# Mutating a minibinder against citrate lyase acyl carrier protein

The target is the citrate lyase acyl carrier protein from Nitrobacter.

Target sequence: MSTWTLVARPEGDGIAADLTIDGGSPLTLGRVEIERLEAALENALAGVDDMYSRISCVNAGNQIVVSVDKITVAALRYDKADLMCSQLKELLAGQGTEFIG

Starting binder: SAAERFKREILEILRRLERARRRARRAGERVGRPADSERGRIIRRTVRRKLRRLMAERFGLPPNEEEERLIERLDEESLLEFGRSLHELRRAA

All structures and binding effects here are model predictions, and experiments might show otherwise.

## Design 1: Arg53 to Glu, Ile71 to Leu

The binder's Arg53, in helix 2, formed a salt bridge with the target's Glu42, while Ile71, in helix 3, had no steady target contact. With Glu and Leu in their places, engagement was predicted to improve, and this became the best design so far.

Glu53 sat near the like charge of Glu42, Leu71 stayed off the interface, and the binder's Lys50 gained packing against the target's Asn43. Trading a salt bridge for repulsion is normally costly, so the contacts do not readily explain the gain.

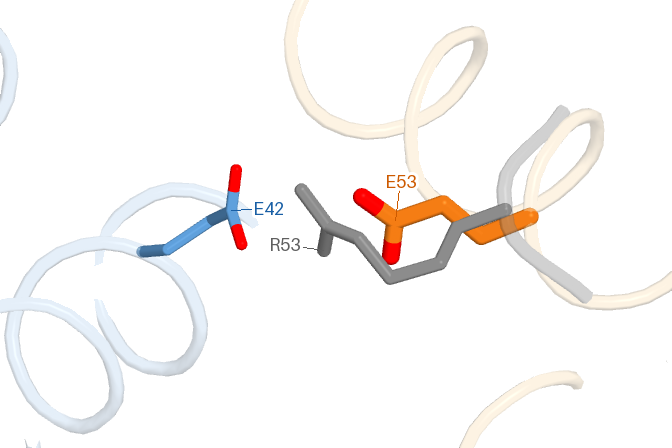
Arg53 to Glu beside the target's Glu42, with the old side chain gray, the new one orange and target residues blue. In every panel, a dashed line is a polar contact in that particular model; the text goes by what most predictions agree on, which may be fewer bonds.

## Design 2: Arg16 to Glu, Thr46 to Val, Glu76 to Asp

Thr46, in binder helix 2, rested against the target's Glu42, Leu45 and Ala46; Arg16 and Glu76 made no lasting contact. The variant was predicted to bind more tightly than the best design so far, and all three mutations were kept.

Val46 lay against Leu45 and Ala46, while Glu16 and Asp76 remained away from the target. The binder's Arg84 gained a hydrogen bond to the target's Gly47 backbone, and its Glu38 no longer sat close to the like-charged target Asp79. Valine replaces threonine's hydroxyl with a methyl, which plausibly suited this nonpolar patch, though its effect was not isolated.

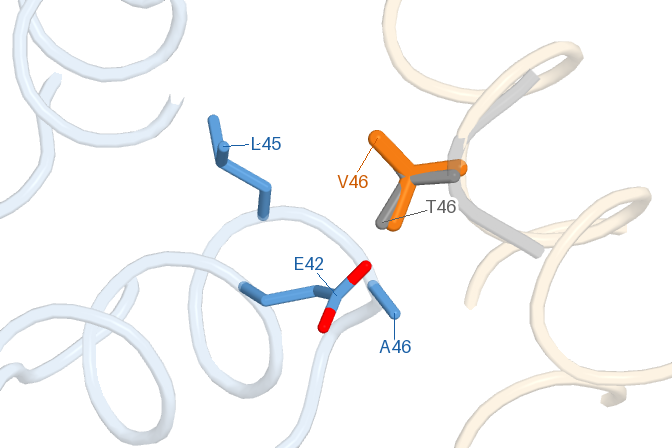
Thr46 to Val, with the target's Glu42, Leu45 and Ala46.

## Design 3: Arg49 to Leu, Leu54 to Ala

In binder helix 2, Arg49 paired with the target's Glu42 but also approached its positively charged Lys89. Leu54 had no steady contact. The mutations appeared beneficial to predicted binding and were carried forward into the new best design so far.

Leu49 only grazed Glu42 and Lys89, Ala54 stayed clear, and the binder's Lys50 now formed a salt bridge with Glu42. The design may have gained by shedding a repulsion while keeping a partner for that acid.

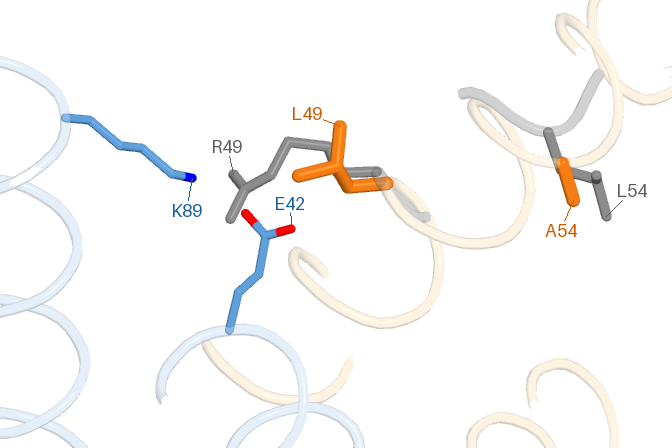
Arg49 to Leu and Leu54 to Ala, with the target's Glu42 and Lys89.

## Design 4: Arg39 to Ile, Leu80 to Met, Arg84 to Gln

The binder's Arg39 hydrogen-bonded to the target's Gly61 backbone and leaned on Tyr78. In helix 4, Leu80 touched the target's Ala46 and Gly47, and Arg84 also met Gly47. Relative to the best design so far, the mutations greatly weakened the predicted association and were dropped.

The binder could not be placed reliably. Isoleucine's side chain cannot donate a hydrogen bond, one possible cause among several.

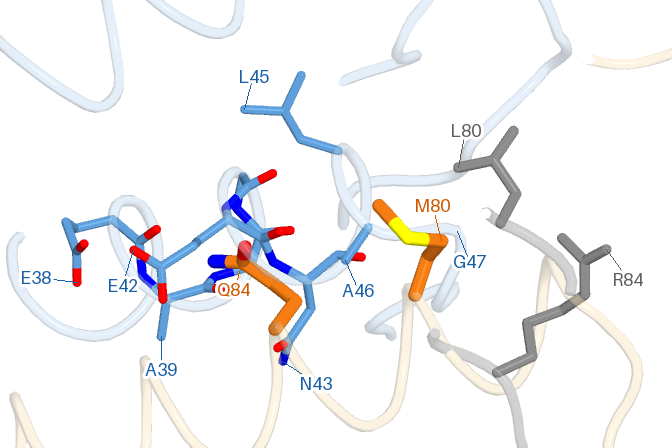
Leu80 to Met and Arg84 to Gln, laid onto the earlier pose near the target's Glu42, Ala46 and Gly47.

## Design 5: Ile42 to Leu, Leu80 to Phe, His87 to Leu

The binder's Ile42 nestled against the target's Tyr78, Asp79 and Asp82, Leu80 against Ala46 and Gly47, and His87 against Val48. With these mutations, engagement was expected to be severely impaired, so none was kept.

No dependable binding mode emerged. All the replacements were hydrophobic, suggesting that shape mattered as well as greasiness.

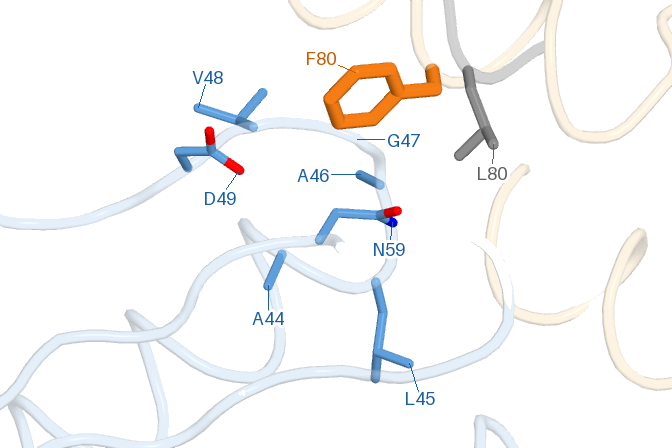
Leu80 to Phe, laid onto the earlier pose near the target's Ala46, Gly47 and Val48.

## Design 6: Arg39 to Leu, Leu80 to Phe, Arg91 to Thr

The binder's Arg39 engaged the target's Gly61 and Tyr78, Leu80 covered Ala46 and Gly47, and Arg91 brushed Tyr52. The variant was predicted to bind far less tightly than the best design so far and was discarded.

Its position on the target was uncertain. Losing the hydrogen bond to Gly61, or fitting a rigid ring against Gly47, could have been responsible.

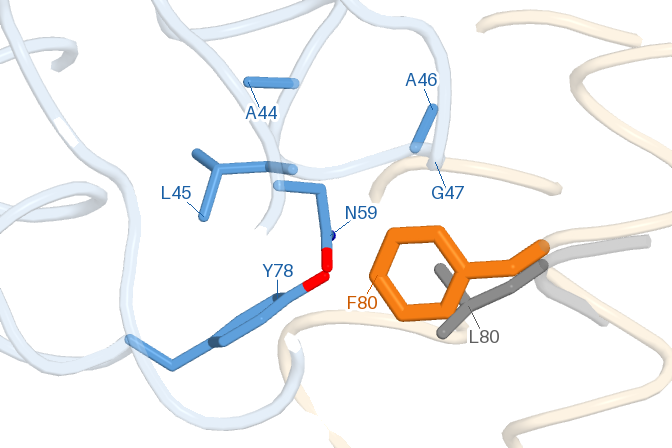
Leu80 to Phe, laid onto the earlier pose near the target's Ala46, Gly47 and Tyr78.

## Design 7: Ile43 to Leu, Lys50 to His

The binder's Ile43 touched the target's Tyr78, while Lys50 bridged to Glu42 and hydrogen-bonded to Asn43. The pair appeared highly detrimental to modelled binding and was set aside.

No clear pose was found. Histidine is shorter than lysine and mostly neutral, so it probably could not maintain the salt bridge; the reshaping at position 43 may also have hurt.

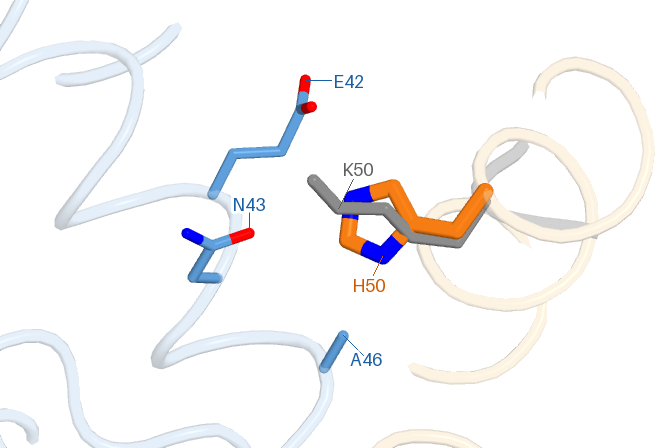
Lys50 to His, laid onto the earlier pose by the target's Glu42, Asn43 and Ala46.

## Design 8: Ile42 to Asn, Leu80 to Tyr

The binder's Ile42 sat against the target's Tyr78, Asp79 and Asp82, and Leu80 against Ala46 and Gly47. These mutations sharply weakened the predicted association, leaving the best design so far unchanged.

The modelled placement was unreliable. Asparagine offers little nonpolar surface to Tyr78, and the bulky new tyrosine may have crowded the target.

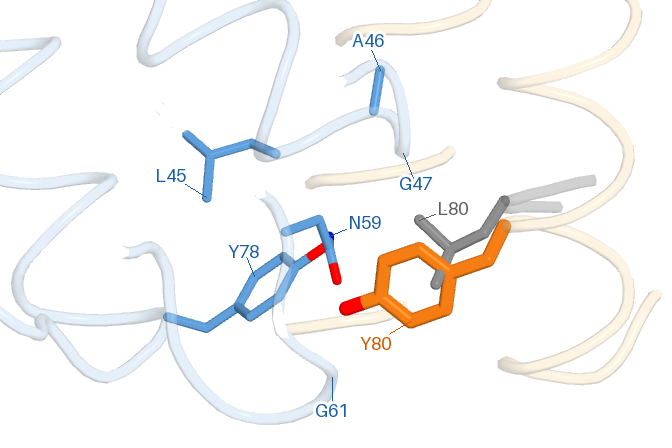
Leu80 to Tyr, laid onto the earlier pose near the target's Ala46, Gly47 and Asn59.

## Design 9: Ile42 to Leu, Arg91 to Glu

The binder's Ile42 met the target's Tyr78, Asp79 and Asp82, whereas Arg91 only skimmed Tyr52. With Leu and Glu here, engagement was predicted to suffer badly, and both were dropped.

There was no trustworthy pose. Leucine branches farther from the backbone than isoleucine and may have fitted poorly, but the charge reversal could also have mattered.

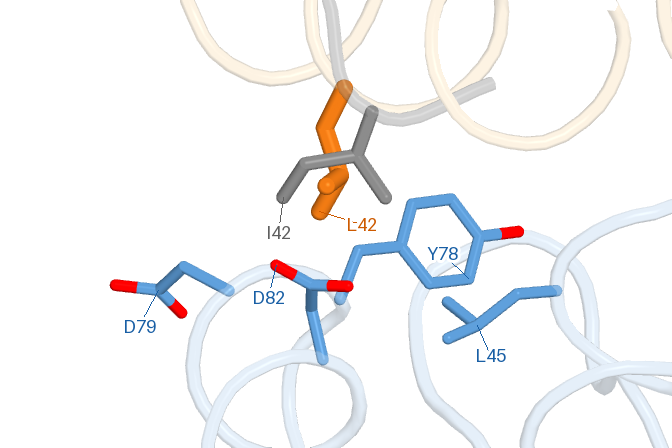
Ile42 to Leu, with the target's Leu45, Tyr78, Asp79 and Asp82.

## Design 10: Leu80 to Arg, Gly83 to Ala

In binder helix 4, Leu80 lay on the target's Ala46 and Gly47, and Gly83 lightly touched Ala46 and Val48. The complex was computed to be much weaker than that of the best design so far, and the variant was abandoned.

Its arrangement was poorly defined. A charge on this nonpolar surface, or an added methyl where the chains ran close, may have pushed the helix away.

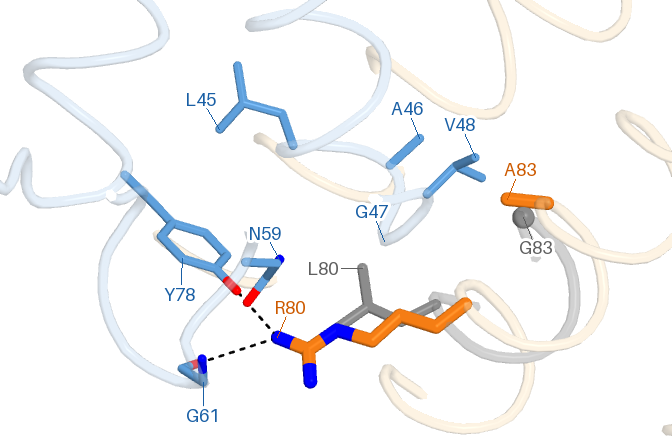
Leu80 to Arg and Gly83 to Ala, with the target's Ala46, Gly47 and Val48.

## Design 11: Glu38 to Pro, Arg39 to Phe

The binder's Glu38 grazed the target's Asp79, and Arg39 reached Gly61 and Tyr78. The mutations appeared very damaging to predicted binding and were not kept.

No convincing complex emerged. Proline can distort a helix, and phenylalanine cannot replace arginine's hydrogen bond, so either could have contributed.

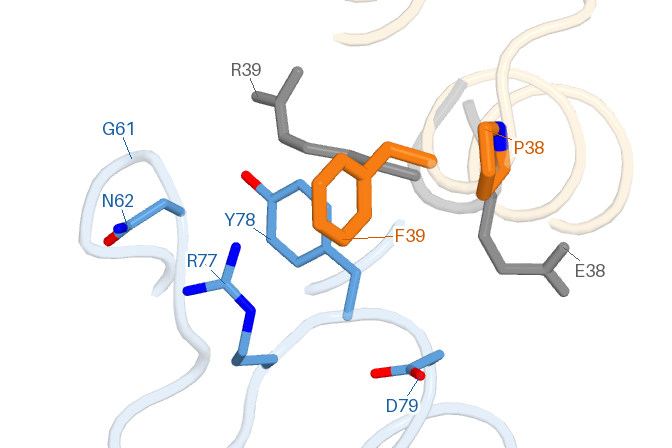
Arg39 to Phe and Glu38 to Pro, with the target's Gly61, Tyr78 and Asp79.

## Design 12: Ile43 to Gln, Arg91 to Glu

The binder's Ile43 pressed on the target's Tyr78, and Arg91 had marginal contact with Tyr52. Relative to the best design so far, the pair greatly weakened the modelled association and was discarded.

The binder's location was again uncertain. Tyr78 may favor isoleucine's particular shape, since leucine had also fared badly here, although Glu91 was shared with another poor design.

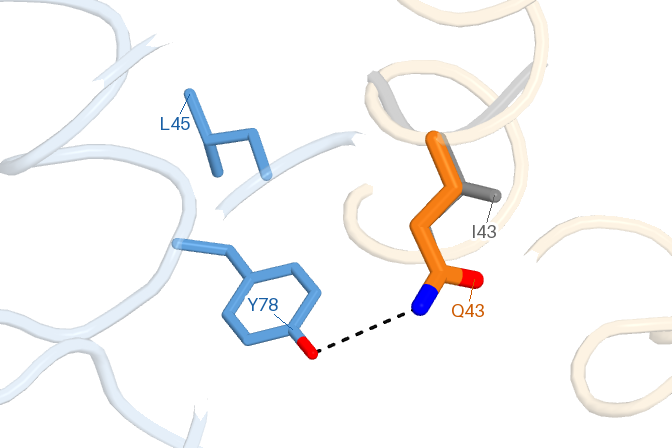
Ile43 to Gln, with the target's Leu45 and Tyr78.

## Design 13: Ile42 to Val, Glu53 to Gln, Arg84 to Ser

The binder's Ile42 contacted the target's Tyr78, Asp79 and Asp82, Glu53 lay near Glu42, and Arg84 rested on Gly47. With these mutations, engagement was expected to be much poorer, and they were dropped.

Val42 kept Tyr78 and Asp82 but lost Asp79, which the binder's Glu38 now touched. Gln53 just reached Glu42, and Ser84 only brushed Ala46, Gly47 and Val48. Thinner packing from the smaller side chains may have outweighed any relief from removing the like charge.

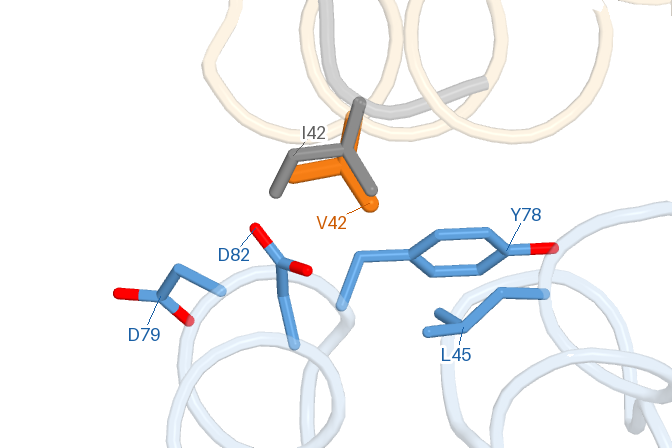
Ile42 to Val, with the target's Leu45, Tyr78, Asp79 and Asp82.

## Design 14: Leu49 to Ile, Lys50 to Glu

The binder's Leu49 skimmed the target's Glu42 and Lys89, while Lys50 bonded with Glu42 and Asn43. The variant was predicted to bind far more weakly than the best design so far and was set aside.

It had no reliable pose. Glu50 would turn a salt bridge into repulsion beside the already acidic Glu53, which seemed a likelier cause than the mild change at position 49.

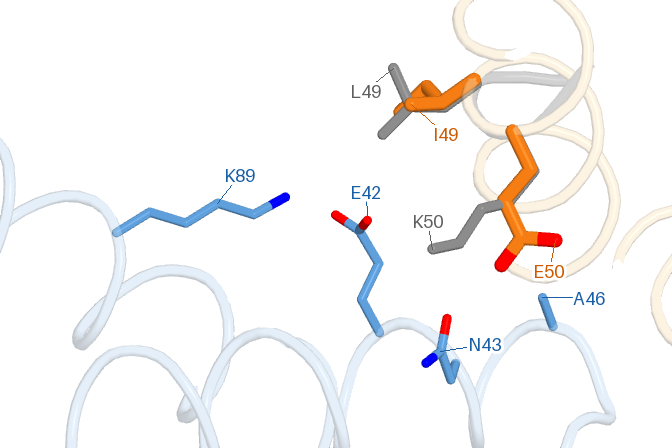
Lys50 to Glu and Leu49 to Ile, laid onto the earlier pose by the target's Glu42, Asn43 and Lys89.

## Design 15: Arg45 to Phe, His87 to Tyr

The binder's Arg45 formed a salt bridge with the target's Asp82, and His87 lay against Val48. The mutations appeared strongly detrimental to computed binding and were not retained.

No placement was dependable. Phenylalanine would leave Asp82 without its partner, and tyrosine may have been the wrong shape beside Val48.

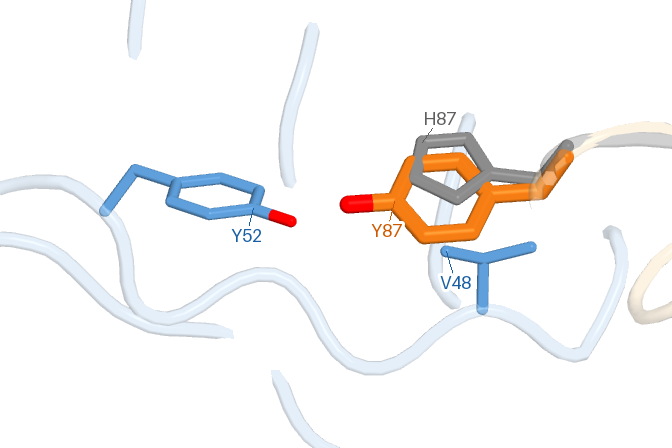
His87 to Tyr, laid onto the earlier pose by the target's Val48 and Tyr52.

## Design 16: Ile42 to Gln, Arg45 to Gln, Arg91 to Gln

The binder's Ile42 and Arg45 engaged the target's Tyr78, Asp79 and Asp82 between them, and Arg91 grazed Tyr52. The glutamines severely weakened the predicted association, so the best design so far stood.

The pose was unresolved. Glutamine supplies neither isoleucine's nonpolar shape nor arginine's charge, so this patch probably lost both kinds of support.

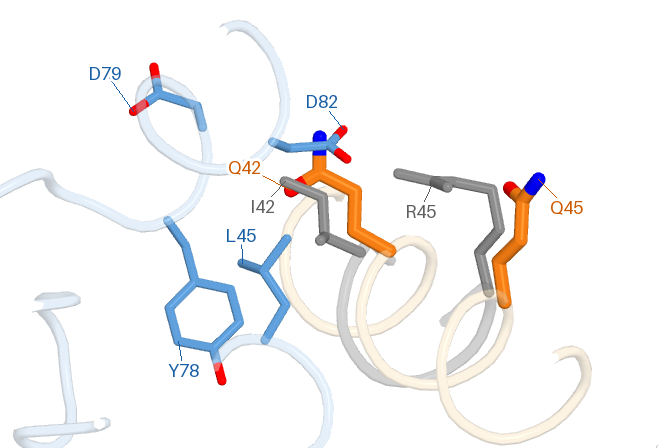
Ile42 to Gln and Arg45 to Gln, laid onto the earlier pose by the target's Tyr78, Asp79 and Asp82.

## Design 17: Arg39 to Lys, Arg84 to Gly

The binder's Arg39 contacted the target's Gly61 and Tyr78, and Arg84 touched Gly47. With Lys and Gly substituted, engagement was predicted to fall steeply, and neither was kept.

The binder found no convincing position. Lysine keeps the charge but lacks arginine's flat guanidinium group, while glycine removes a side chain and may have loosened helix 4.

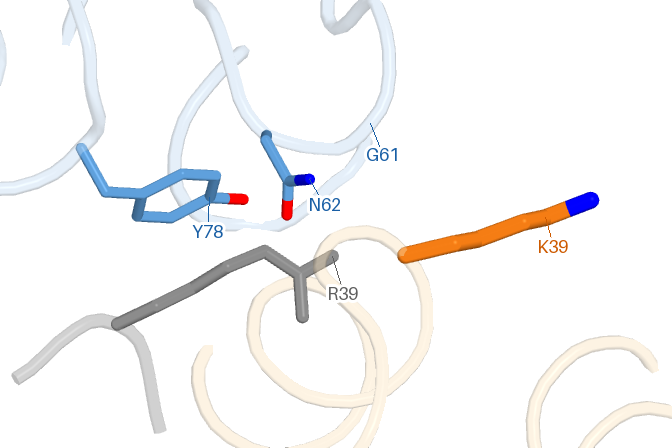
Arg39 to Lys, laid onto the earlier pose by the target's Gly61, Asn62 and Tyr78.

## Design 18: Ile42 to Asn, Arg45 to Leu, Val46 to Ser

Along binder helix 2, Ile42 met the target's Tyr78, Asp79 and Asp82, Arg45 paired with Asp82, and Val46 touched Glu42, Leu45 and Ala46. The variant was predicted to bind much less tightly than the best design so far and was discarded.

No credible pose remained, probably because the mutations removed both nonpolar packing and a salt bridge.

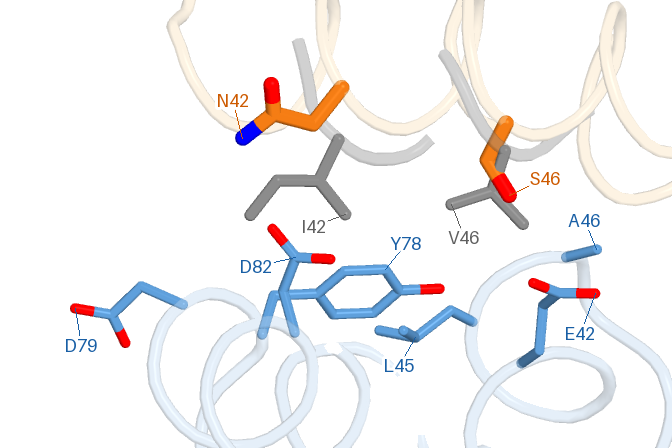
Ile42 to Asn and Val46 to Ser, laid onto the earlier pose near the target's Leu45, Ala46 and Tyr78.

## The final design

Design 3 was the best overall, with a confidently modelled interface and far better predicted binding than the start. It carried Arg16 to Glu, Thr46 to Val, Arg49 to Leu, Arg53 to Glu, Leu54 to Ala, Ile71 to Leu and Glu76 to Asp.

Final binder: SAAERFKREILEILRELERARRRARRAGERVGRPADSERGRIIRRVVRLKLREAMAERFGLPPNEEEERLLERLDDESLLEFGRSLHELRRAA

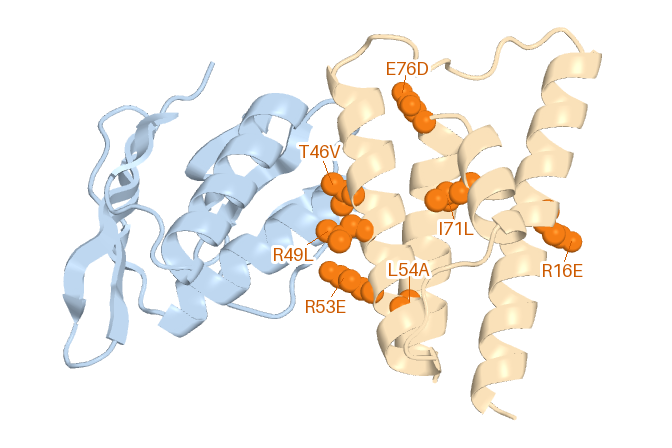
The final complex, with the target pale blue, the binder pale orange and side chains that differ from the start as orange spheres.

## What this target wants from a binder

Mutations always came in groups, so preferences at single positions are inferences. The predictions favor a core of branched nonpolar side chains on binder helix 2: Ile42 and Ile43 against the target's Tyr78, and Val46 and Val47 over its Leu45 and Ala46 patch. Around this core they favor Arg39 for the target's Gly61 backbone, Arg45 for Asp82, and Lys50 for Glu42 and Asn43. Positive charge was not favored everywhere, as the best design had a neutral Leu49 near the target's Lys89 and tolerated Glu53 near its Glu42.

On binder helix 4, the predictions favor Leu80, Arg84 and His87 along the target's Ala46, Gly47 and Val48, with Gly83 leaving room. They argue against aromatic or charged residues at binder position 80, polar residues in the core, and giving up Arg39, Arg45 or Lys50. Even conservative swaps, such as Ile to Leu or Arg to Lys at the interface, appeared only in designs with much weaker predicted binding.